The target is a type VII secretion-associated protein from Corynebacterium bovis, or possibly one domain of it. The site spans several strands, a helical stretch and the neighbouring loops, and it mixes hydrophobic side chains with polar and charged ones.

Target sequence: MTVPGWRLTDVAGRRETWVSDDPGMRVIIAATNVPVRSQDALDTAVLDALAAASDLTVTGTGPVRYEERFPGSLTAWTVRFIDGAQVSVGCQYREATEERRRACEAVTWTVVKR

The binder is a 125-residue nanobody that approaches this site mainly through two of its variable loops, CDR2 and CDR3.

Starting sequence: QVQLVESGGGLVQTGGSLRLSCAASGRTDSILRMGWFRQAPGKEREFVSSIYWSEGYTFYANSVKGRFTISRDNAKNTVYLQMNSLKAEDTAVYYCAASNLEGLPRTSRKSYDYWGQGTQVTVSS

Backbone model:
Amino acid sequence: MTVPGWRLTDVAGRRETWVSDDPGMRVIIAATNVPVRSQDALDTAVLDALAAASDLTVTGTGPVRYEERFPGSLTAWTVRFIDGAQVSVGCQYREATEERRRACEAVTWTVVKR
Amino acid sequence: QVQLVESGGGLVQTGGSLRLSCAASGRTDSILRMGWFRQAPGKEREFVSSIYWSEGYTFYANSVKGRFTISRDNAKNTVYLQMNSLKAEDTAVYYCAASNLEGLPRTSRKSYDYWGQGTQVTVSS
């Protein structure tokens, strides 16, 4: 993947980690093939899965966005359908400040497949 | 590759308890999380519980929260599912799953690469 304005620091299989000058935030990109054929079909499958547990918070639809919270961090996911693949963009924060959320928005919609 | 073998299923009465085990072998050092799913006849496989491999964080489906406990024994590469206060609707084949994937919810079966063969749990009144 390509993440303009960010620097790739790690690749583990289908997972990439990207950083900026902010040490309290990083971007994780995970991609896999899925048996669905559209963003709408992907959204349906992801929303169905999210309904099973209350500790996953839906924050958007079309594409589905959700947050998962861990001790000391939060990851905000956006689950995109790009060229036949699921491409999830995860913004992981130590603290979800307004500045970090704005940086996440800028990254989330500019991620492209190479 | 990772191989998963479930055990501990059986027949139990409503209100009873059962403990499932899942032994992992092979290339287990890349596992991000492990979990349990279940499938009742005529239904889709559904999320039950998961545990993050390194951190030990645990998560539960709403339907089992407070009754089921997932745990891990690091020395044995084994995860457990302690099932208490069992109900008839808990009757299913229980599958162990393992994932090195992120970006799809921990509750989606598509988030898991490796699966065991399943163990039958039957809860009768």
């Amino acid at each position: 993947m390509t993440v303009p304005g960010w620097r790739l620091t790690d690749v583990a299989g289908r997972r990439e980690t990207w950083v900026s000058d902010d040490p309290g935030m990083r971007v994780i990109i995970a991609a896999t093939n899925v048996p669905v054929r559209s963003q709408d079909a992907l959204d349906t499958a992801v929303l169905d899965a999210l309904a099973a547990a209350s500790d996953l918070t839906v924050t958007g639809t079309g594409p589905v966005r959700y947050e998962e919270r861990f001790p000391g961090s939060l990851t905000a996911w956006t689950v995109r359908f790009i060229d036949g693949a699921q491409v999830s963009v995860g913004c992981q924060y130590r603290e979800a400040t307004e500045e970090r959320r704005r940086a996440c928005e800028a990254v989330t919609w500019t991620v492209v497949k190479r | 590759q990772v191989q998963l073998v479930e055990s501990g299923g059986g027949l139990v009465q409503t209100g009873g308890s059962l403990r499932l085990s899942c032994a992992a072998s092979g290339r287990t050092d890349s596992i991000l999380r492990m979990g349990w799913f279940r499938q009742a006849p005529g239904k889709e496989r559904e999320f039950v519980s998961s545990i993050y491999w390194s951190e030990g964080y645990t998560f539960y489906a709403n339907s089992v929260k407070g009754r089921f406990t997932i745990s891990r024994d690091n020395a044995k590469n084994t995860v457990y599912l302690q099932m208490n206060s069992l109900k008839a609707e808990d009757t299913a084949v229980y599958y162990c799953a393992a994932s090195n994937l992120e970006g799809l919810p921990r509750t989606s079966r598509k988030s898991y690469d490796y699966w065991g063969q399943g163990t039958q749990v039957t809860v009768s009144s």

Residues are numbered sequentially along each chain, not by an antibody scheme. Each step makes one mutation in the parent, meaning the best design so far. Every structure and every change in binding described here is a computed prediction, and none has been measured.

## Step 1: p.Tyr52Leu

Introducing p.Tyr52Leu is predicted to lower binding sharply. In the parent, CDR2 residue Tyr52 hydrogen-bonds to target Glu68 and rests against target Phe70. Leucine has neither the hydroxyl nor the aromatic ring, which may be why the variant finds no reliable binding position.

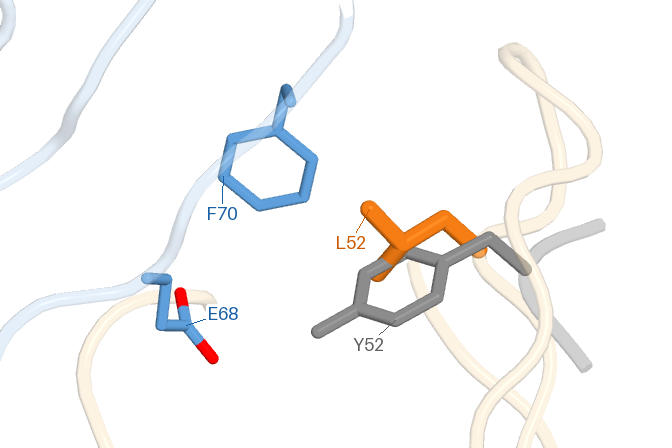
Close-up of p.Tyr52Leu near target Glu68 and Phe70, with the old side chain gray, the new one orange and target residues blue. These views use one predicted model apiece and draw its polar contacts as dashes; the discussion ignores those that don't recur across predictions.

## Step 2: p.Glu102Tyr

Against the target, the p.Glu102Tyr variant is predicted to perform far worse than the parent. Glu102 in CDR3 forms a salt bridge with target Arg15 and lies against target Trp77. Tyrosine removes the charge and adds bulk, and either change could explain why the complex cannot be modelled with confidence.

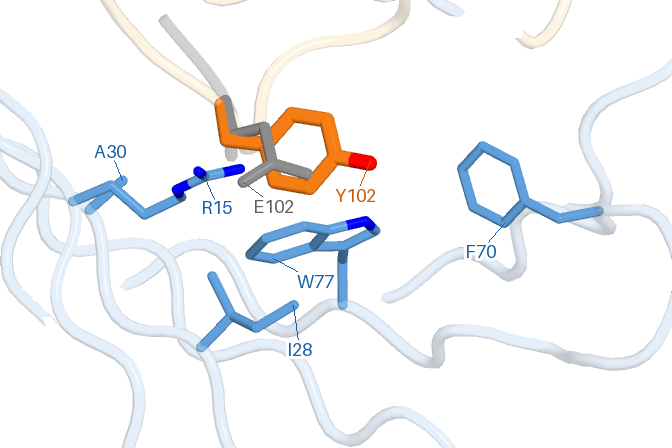
The p.Glu102Tyr mutation beside target Arg15, Phe70 and Trp77.

## Step 3: p.Thr107Trp

Incorporating p.Thr107Trp is expected to reduce affinity greatly. Thr107 in CDR3 hydrogen-bonds to the backbone of target Ala49 and touches target Ala53. The variant has no convincing placement, suggesting that a large indole cannot replace a small hydroxyl-bearing group so close to the helix.

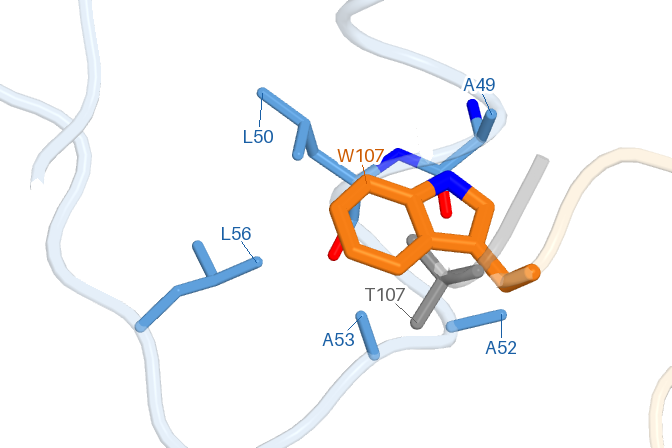
The p.Thr107Trp mutation with target Ala49, Ala53 and Leu56.

## Step 4: p.Ser108Arg

With p.Ser108Arg, the predicted complex weakens severely. Ser108 in CDR3 only grazes target Ala49, yet the arginine variant cannot be positioned reliably. That faint contact explains little, though a long, charged side chain may be hard to fit beside the hydrophobic helix.

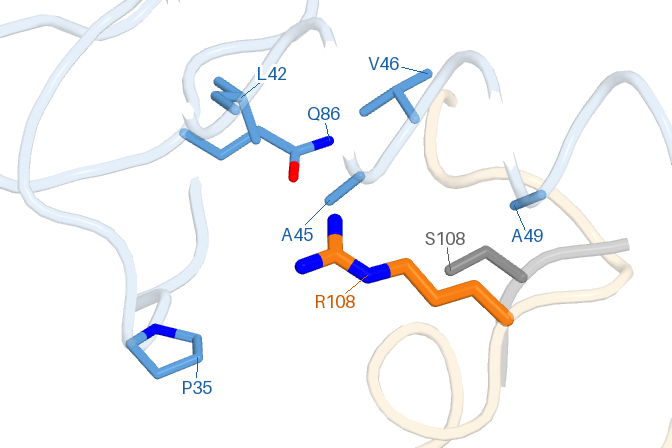
The p.Ser108Arg mutation near target Leu42, Val46 and Ala49.

## Step 5: p.Leu101Glu

The binder with p.Leu101Glu is predicted to bind more tightly than the parent. Leu101 in CDR3 just brushes target Arg14, whereas Glu101 settles against target Thr32. Meanwhile, binder Tyr52 loses its hydrogen bond to target Glu68, and binder Pro105 leaves target Ala49. Glutamate may suit this polar spot better, but no new salt bridge appears, and the contacts only partly explain the gain. This variant becomes the parent.

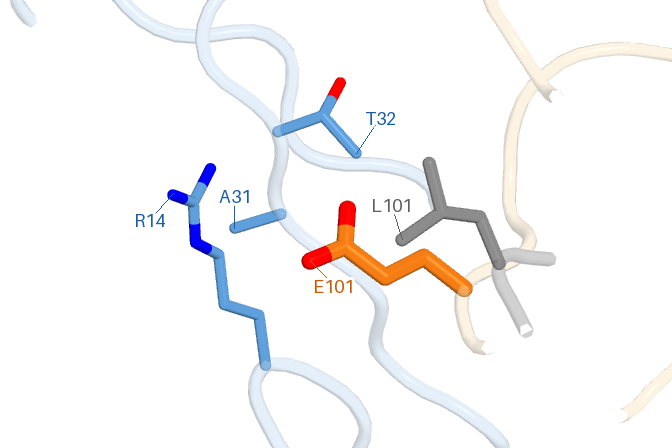
The p.Leu101Glu mutation with target Arg14, Ala31 and Thr32.

## Step 6: p.Thr107Tyr

The predicted effect of p.Thr107Tyr is a steep drop in target engagement. In the current parent, Thr107 bonds to the backbone of target Ala49 and nestles against target Ala52 and Leu56. As with tryptophan, no dependable complex emerges. Tyrosine has a hydroxyl, but probably holds it too far out to reproduce threonine's bond.

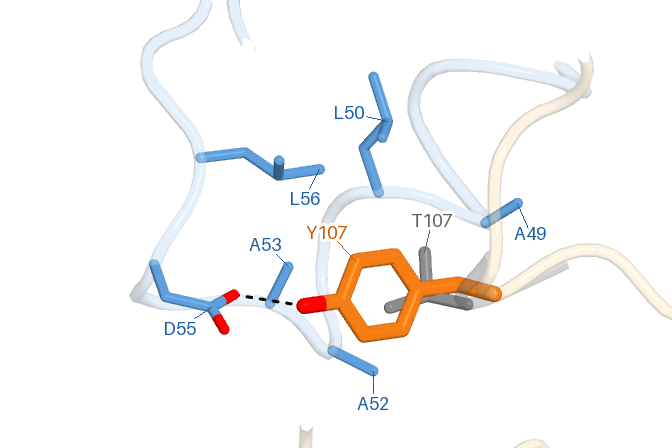
The p.Thr107Tyr mutation beside target Ala49, Ala52 and Leu56.

## Step 7: p.Leu32Asp

Introducing p.Leu32Asp is predicted to lower binding. Neither side chain at this CDR1 position makes lasting contact with the target. The variant even restores the bond from binder Tyr52 to target Glu68, and it brings binder Glu101 and Pro105 against target Arg14 and Ala49, respectively. These contacts do not explain the loss, which may arise within the nanobody itself.

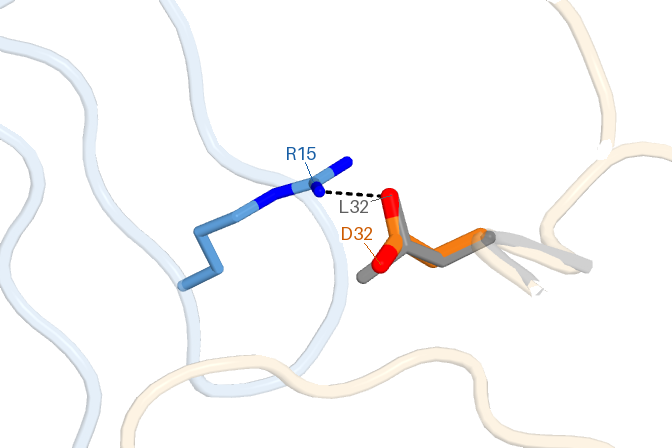
The p.Leu32Asp mutation, shown with target Arg15.

## Step 8: p.Gly103Ser

Against the target, the p.Gly103Ser variant performs better than the parent in the predictions. Gly103 in CDR3 offers only a backbone hydrogen bond to target Ser88. Serine keeps it, adds backbone and side-chain bonds to target Gln86, and fits against target Ala30 and Ala31. Binder Tyr52 also regains its bond to target Glu68, although binder Lys110 leaves target Pro35.

A small polar side chain seems to fill spare room against the strands while supplying a hydrogen-bonding group. The new parent carries p.Leu101Glu/p.Gly103Ser.

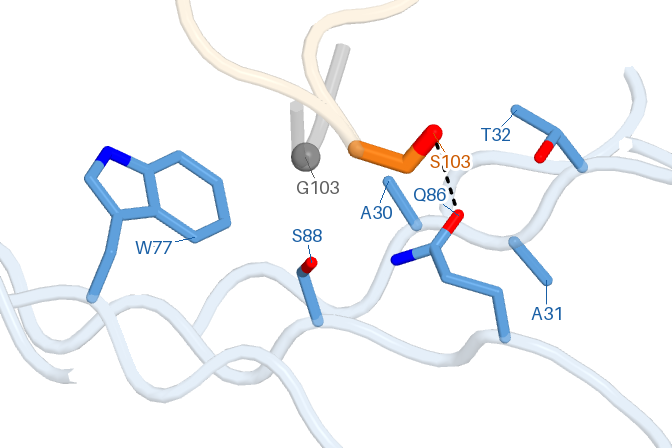
The p.Gly103Ser mutation among target Ala30, Ala31, Gln86 and Ser88.

## Step 9: p.Tyr52His

Incorporating p.Tyr52His is expected to cut affinity substantially. Where Tyr52 reaches both Glu68 and Phe70 on the target, histidine holds no stable contact. It is aromatic and can form hydrogen bonds, but it is probably too short to do the same job.

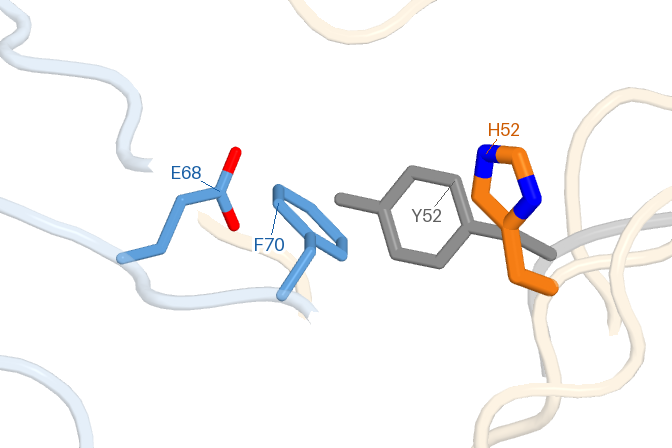
The p.Tyr52His mutation near target Glu68 and Phe70.

## Step 10: p.Arg106Phe

With p.Arg106Phe, the modelled complex becomes much weaker. Arg106 in CDR3 forms salt bridges with target Asp55 and Glu68 while lying against target Leu56. Phenylalanine cannot pair with either acid, a likely reason that the variant has no trustworthy docked arrangement.

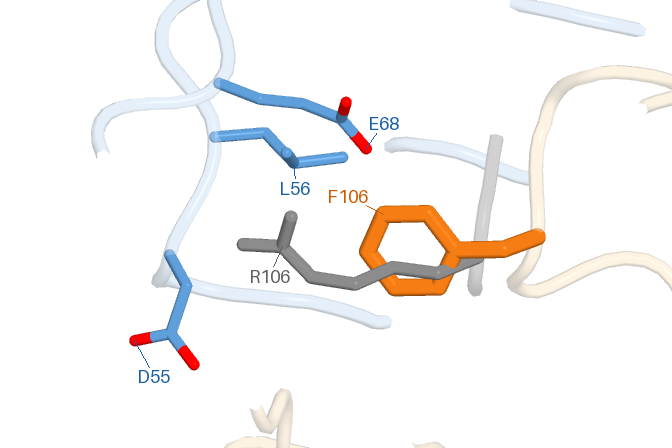
The p.Arg106Phe mutation with target Asp55, Leu56 and Glu68.

## Step 11: p.Arg106Leu

The binder with p.Arg106Leu is predicted to bind far less tightly than the parent. Leucine is smaller and more flexible than phenylalanine, yet the binding position is again uncertain. Both replacements remove the salt bridges to target Asp55 and Glu68, which points to a need for arginine's charge and reach.

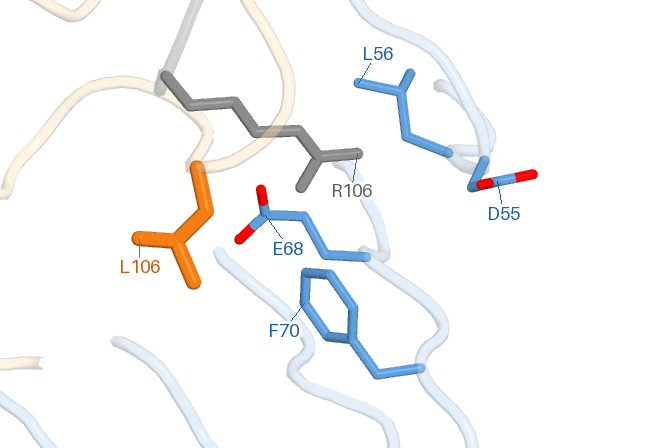
The p.Arg106Leu mutation beside target Asp55, Leu56 and Glu68.

## Step 12: p.Ser103Glu

The computed effect of p.Ser103Glu on target engagement is a large reduction. Serine's bonds to target Gln86 and Ser88 disappear, and glutamate merely skims target Thr32. The whole binder shifts, pulling its Tyr52 off target Glu68 and Phe70 and its Tyr57 off target Pro71. New contacts, including a salt bridge from binder Glu55 to target Arg15, do not compensate. Glutamate is probably too large for serine's niche.

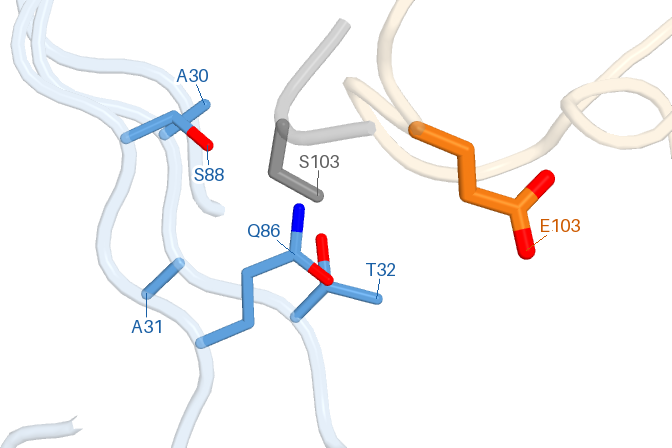
The p.Ser103Glu mutation near target Thr32, Gln86 and Ser88.

## Step 13: p.Ser103Thr

Introducing p.Ser103Thr is predicted to lower binding markedly. Threonine keeps both backbone bonds and the packing on target Ala30 and Ala31, and it also touches target Thr32. However, the side-chain bond to target Gln86 is lost. Elsewhere, some packing is gained, but binder Asn62 leaves target Ala53 and binder Thr107 leaves target Leu56. The extra methyl group may misalign the hydroxyl and nudge the loop, though the penalty is large for such modest contact changes.

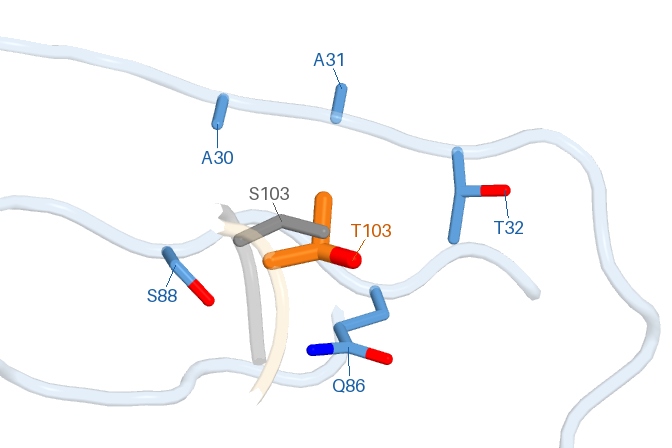
The p.Ser103Thr mutation among target Ala30, Ala31, Thr32 and Gln86.

## Step 14: p.Ser103Tyr

Against the target, the p.Ser103Tyr variant is expected to perform much worse than the parent. Serine's close fit against target Ala30, Ala31 and Gln86 gives way to a model with no credible binding position. Together with the glutamate and threonine results, this suggests that serine already uses the available space.

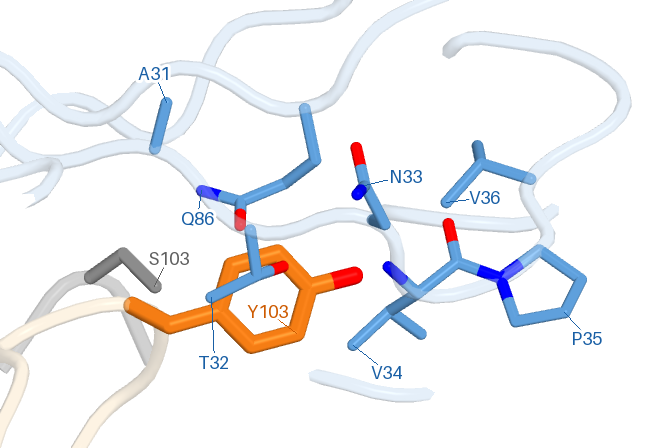
The p.Ser103Tyr variant overlaid on the parent's pose, with target Ala31, Thr32, Val34 and Gln86.

## Step 15: p.Tyr57Asp

Incorporating p.Tyr57Asp brings a large fall in predicted affinity. Tyr57 in CDR2 covers target Phe70 and Pro71, whereas aspartate forms a salt bridge with target Arg26 as the binder moves. Binder Tyr52 loses both its partners. Binder Glu55 pairs with target Arg15 but also approaches the like-charged target Asp10. The new salt bridges apparently cannot make up for the lost aromatic packing.

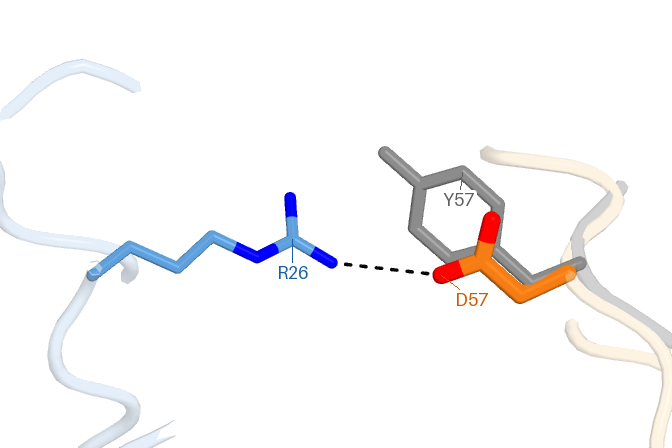
The p.Tyr57Asp mutation with target Arg26, the parent binder being overlaid on the variant's pose.

## Step 16: p.Tyr52Lys

With p.Tyr52Lys, the predicted complex weakens greatly. Lysine still lies against target Phe70, but it does not replace tyrosine's bond to target Glu68, despite its complementary charge. Binder Ser103 also loses its side-chain bond to target Gln86. The leucine, histidine and lysine results together suggest that this position needs a rigid ring with a hydroxyl at its tip.

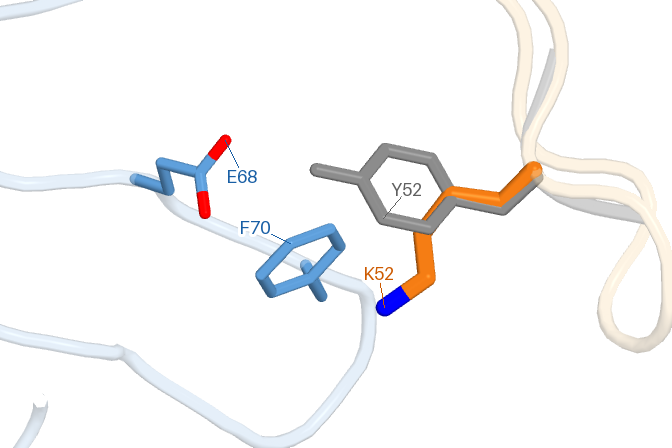
The p.Tyr52Lys mutation beside target Glu68 and Phe70.

## Step 17: p.Leu104Phe

The binder with p.Leu104Phe is expected to bind much more weakly than the parent. Leu104 in CDR3 rests on target Gln86, while phenylalanine contacts target Val46 instead. Binder Ser103 and Pro105 pick up some packing, but Ser103 loses its side-chain bond to target Gln86 and binder Asn62 leaves target Ala53. The larger ring may disturb the fit of its neighbours.

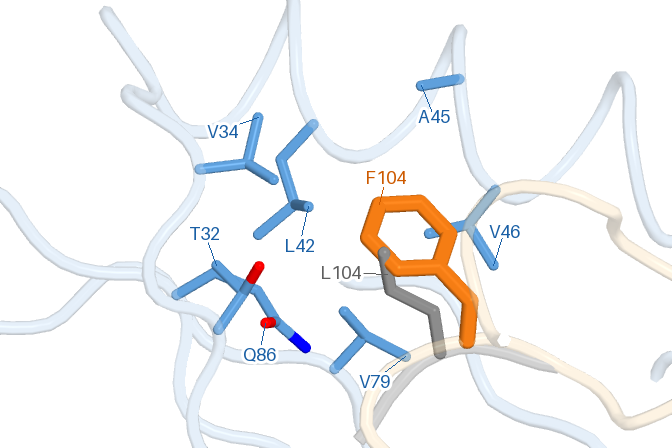
The p.Leu104Phe mutation near target Leu42, Val46, Val79 and Gln86.

## Step 18: p.Phe59Tyr

With p.Phe59Tyr, predicted target engagement is comparable to the parent's. This CDR2 residue stays against target Phe70, and the added hydroxyl bonds to the backbone of target Arg69. That bond may only repay the cost of taking the hydroxyl out of water. The parent keeps Phe59.

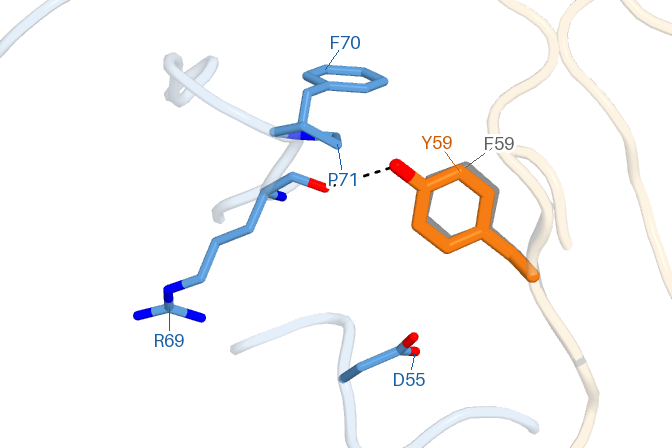
The p.Phe59Tyr mutation with target Arg69, Phe70 and Pro71.

## The resulting design

The best design overall is p.Leu101Glu/p.Gly103Ser. It is predicted to bind far better than the starting nanobody, and its interface is modelled with confidence.

Final sequence: QVQLVESGGGLVQTGGSLRLSCAASGRTDSILRMGWFRQAPGKEREFVSSIYWSEGYTFYANSVKGRFTISRDNAKNTVYLQMNSLKAEDTAVYYCAASNEESLPRTSRKSYDYWGQGTQVTVSS

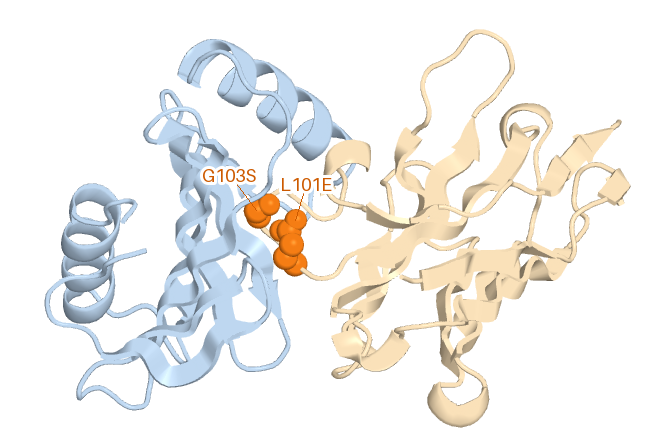
The whole final complex, with the target pale blue, the binder pale orange and the side chains of Glu101 and Ser103 as orange spheres.

## What this target wants from a binder

The predictions favor an aromatic cluster around target Phe70, built from binder Tyr52, Tyr57 and either phenylalanine or tyrosine at 59. Tyr52 also supplies a hydroxyl for target Glu68. In CDR3, they favor complementary charges, with Glu102 facing target Arg15 and Arg106 bridging target Asp55 and Glu68, and they prefer glutamate to leucine at 101.

Where CDR3 runs close to the target, the models favor compact side chains: serine at 103 against the strands, leucine at 104, and threonine at 107 against the helix. Binder Pro105 lies on target Val46, Leu50 and Tyr66, framework Asn62 bonds to target Ala52 and Ser54, and binder Lys110 touches target Val34, although none of these three positions is tested by mutation.

The predictions argue against anything larger than serine at binder position 103, aromatic bulk at 104 or 107, arginine at 108 and aspartate at 32. They also disfavor removing the charges at 102 and 106 or replacing the tyrosines at 52 and 57, even when a replacement gains contacts elsewhere.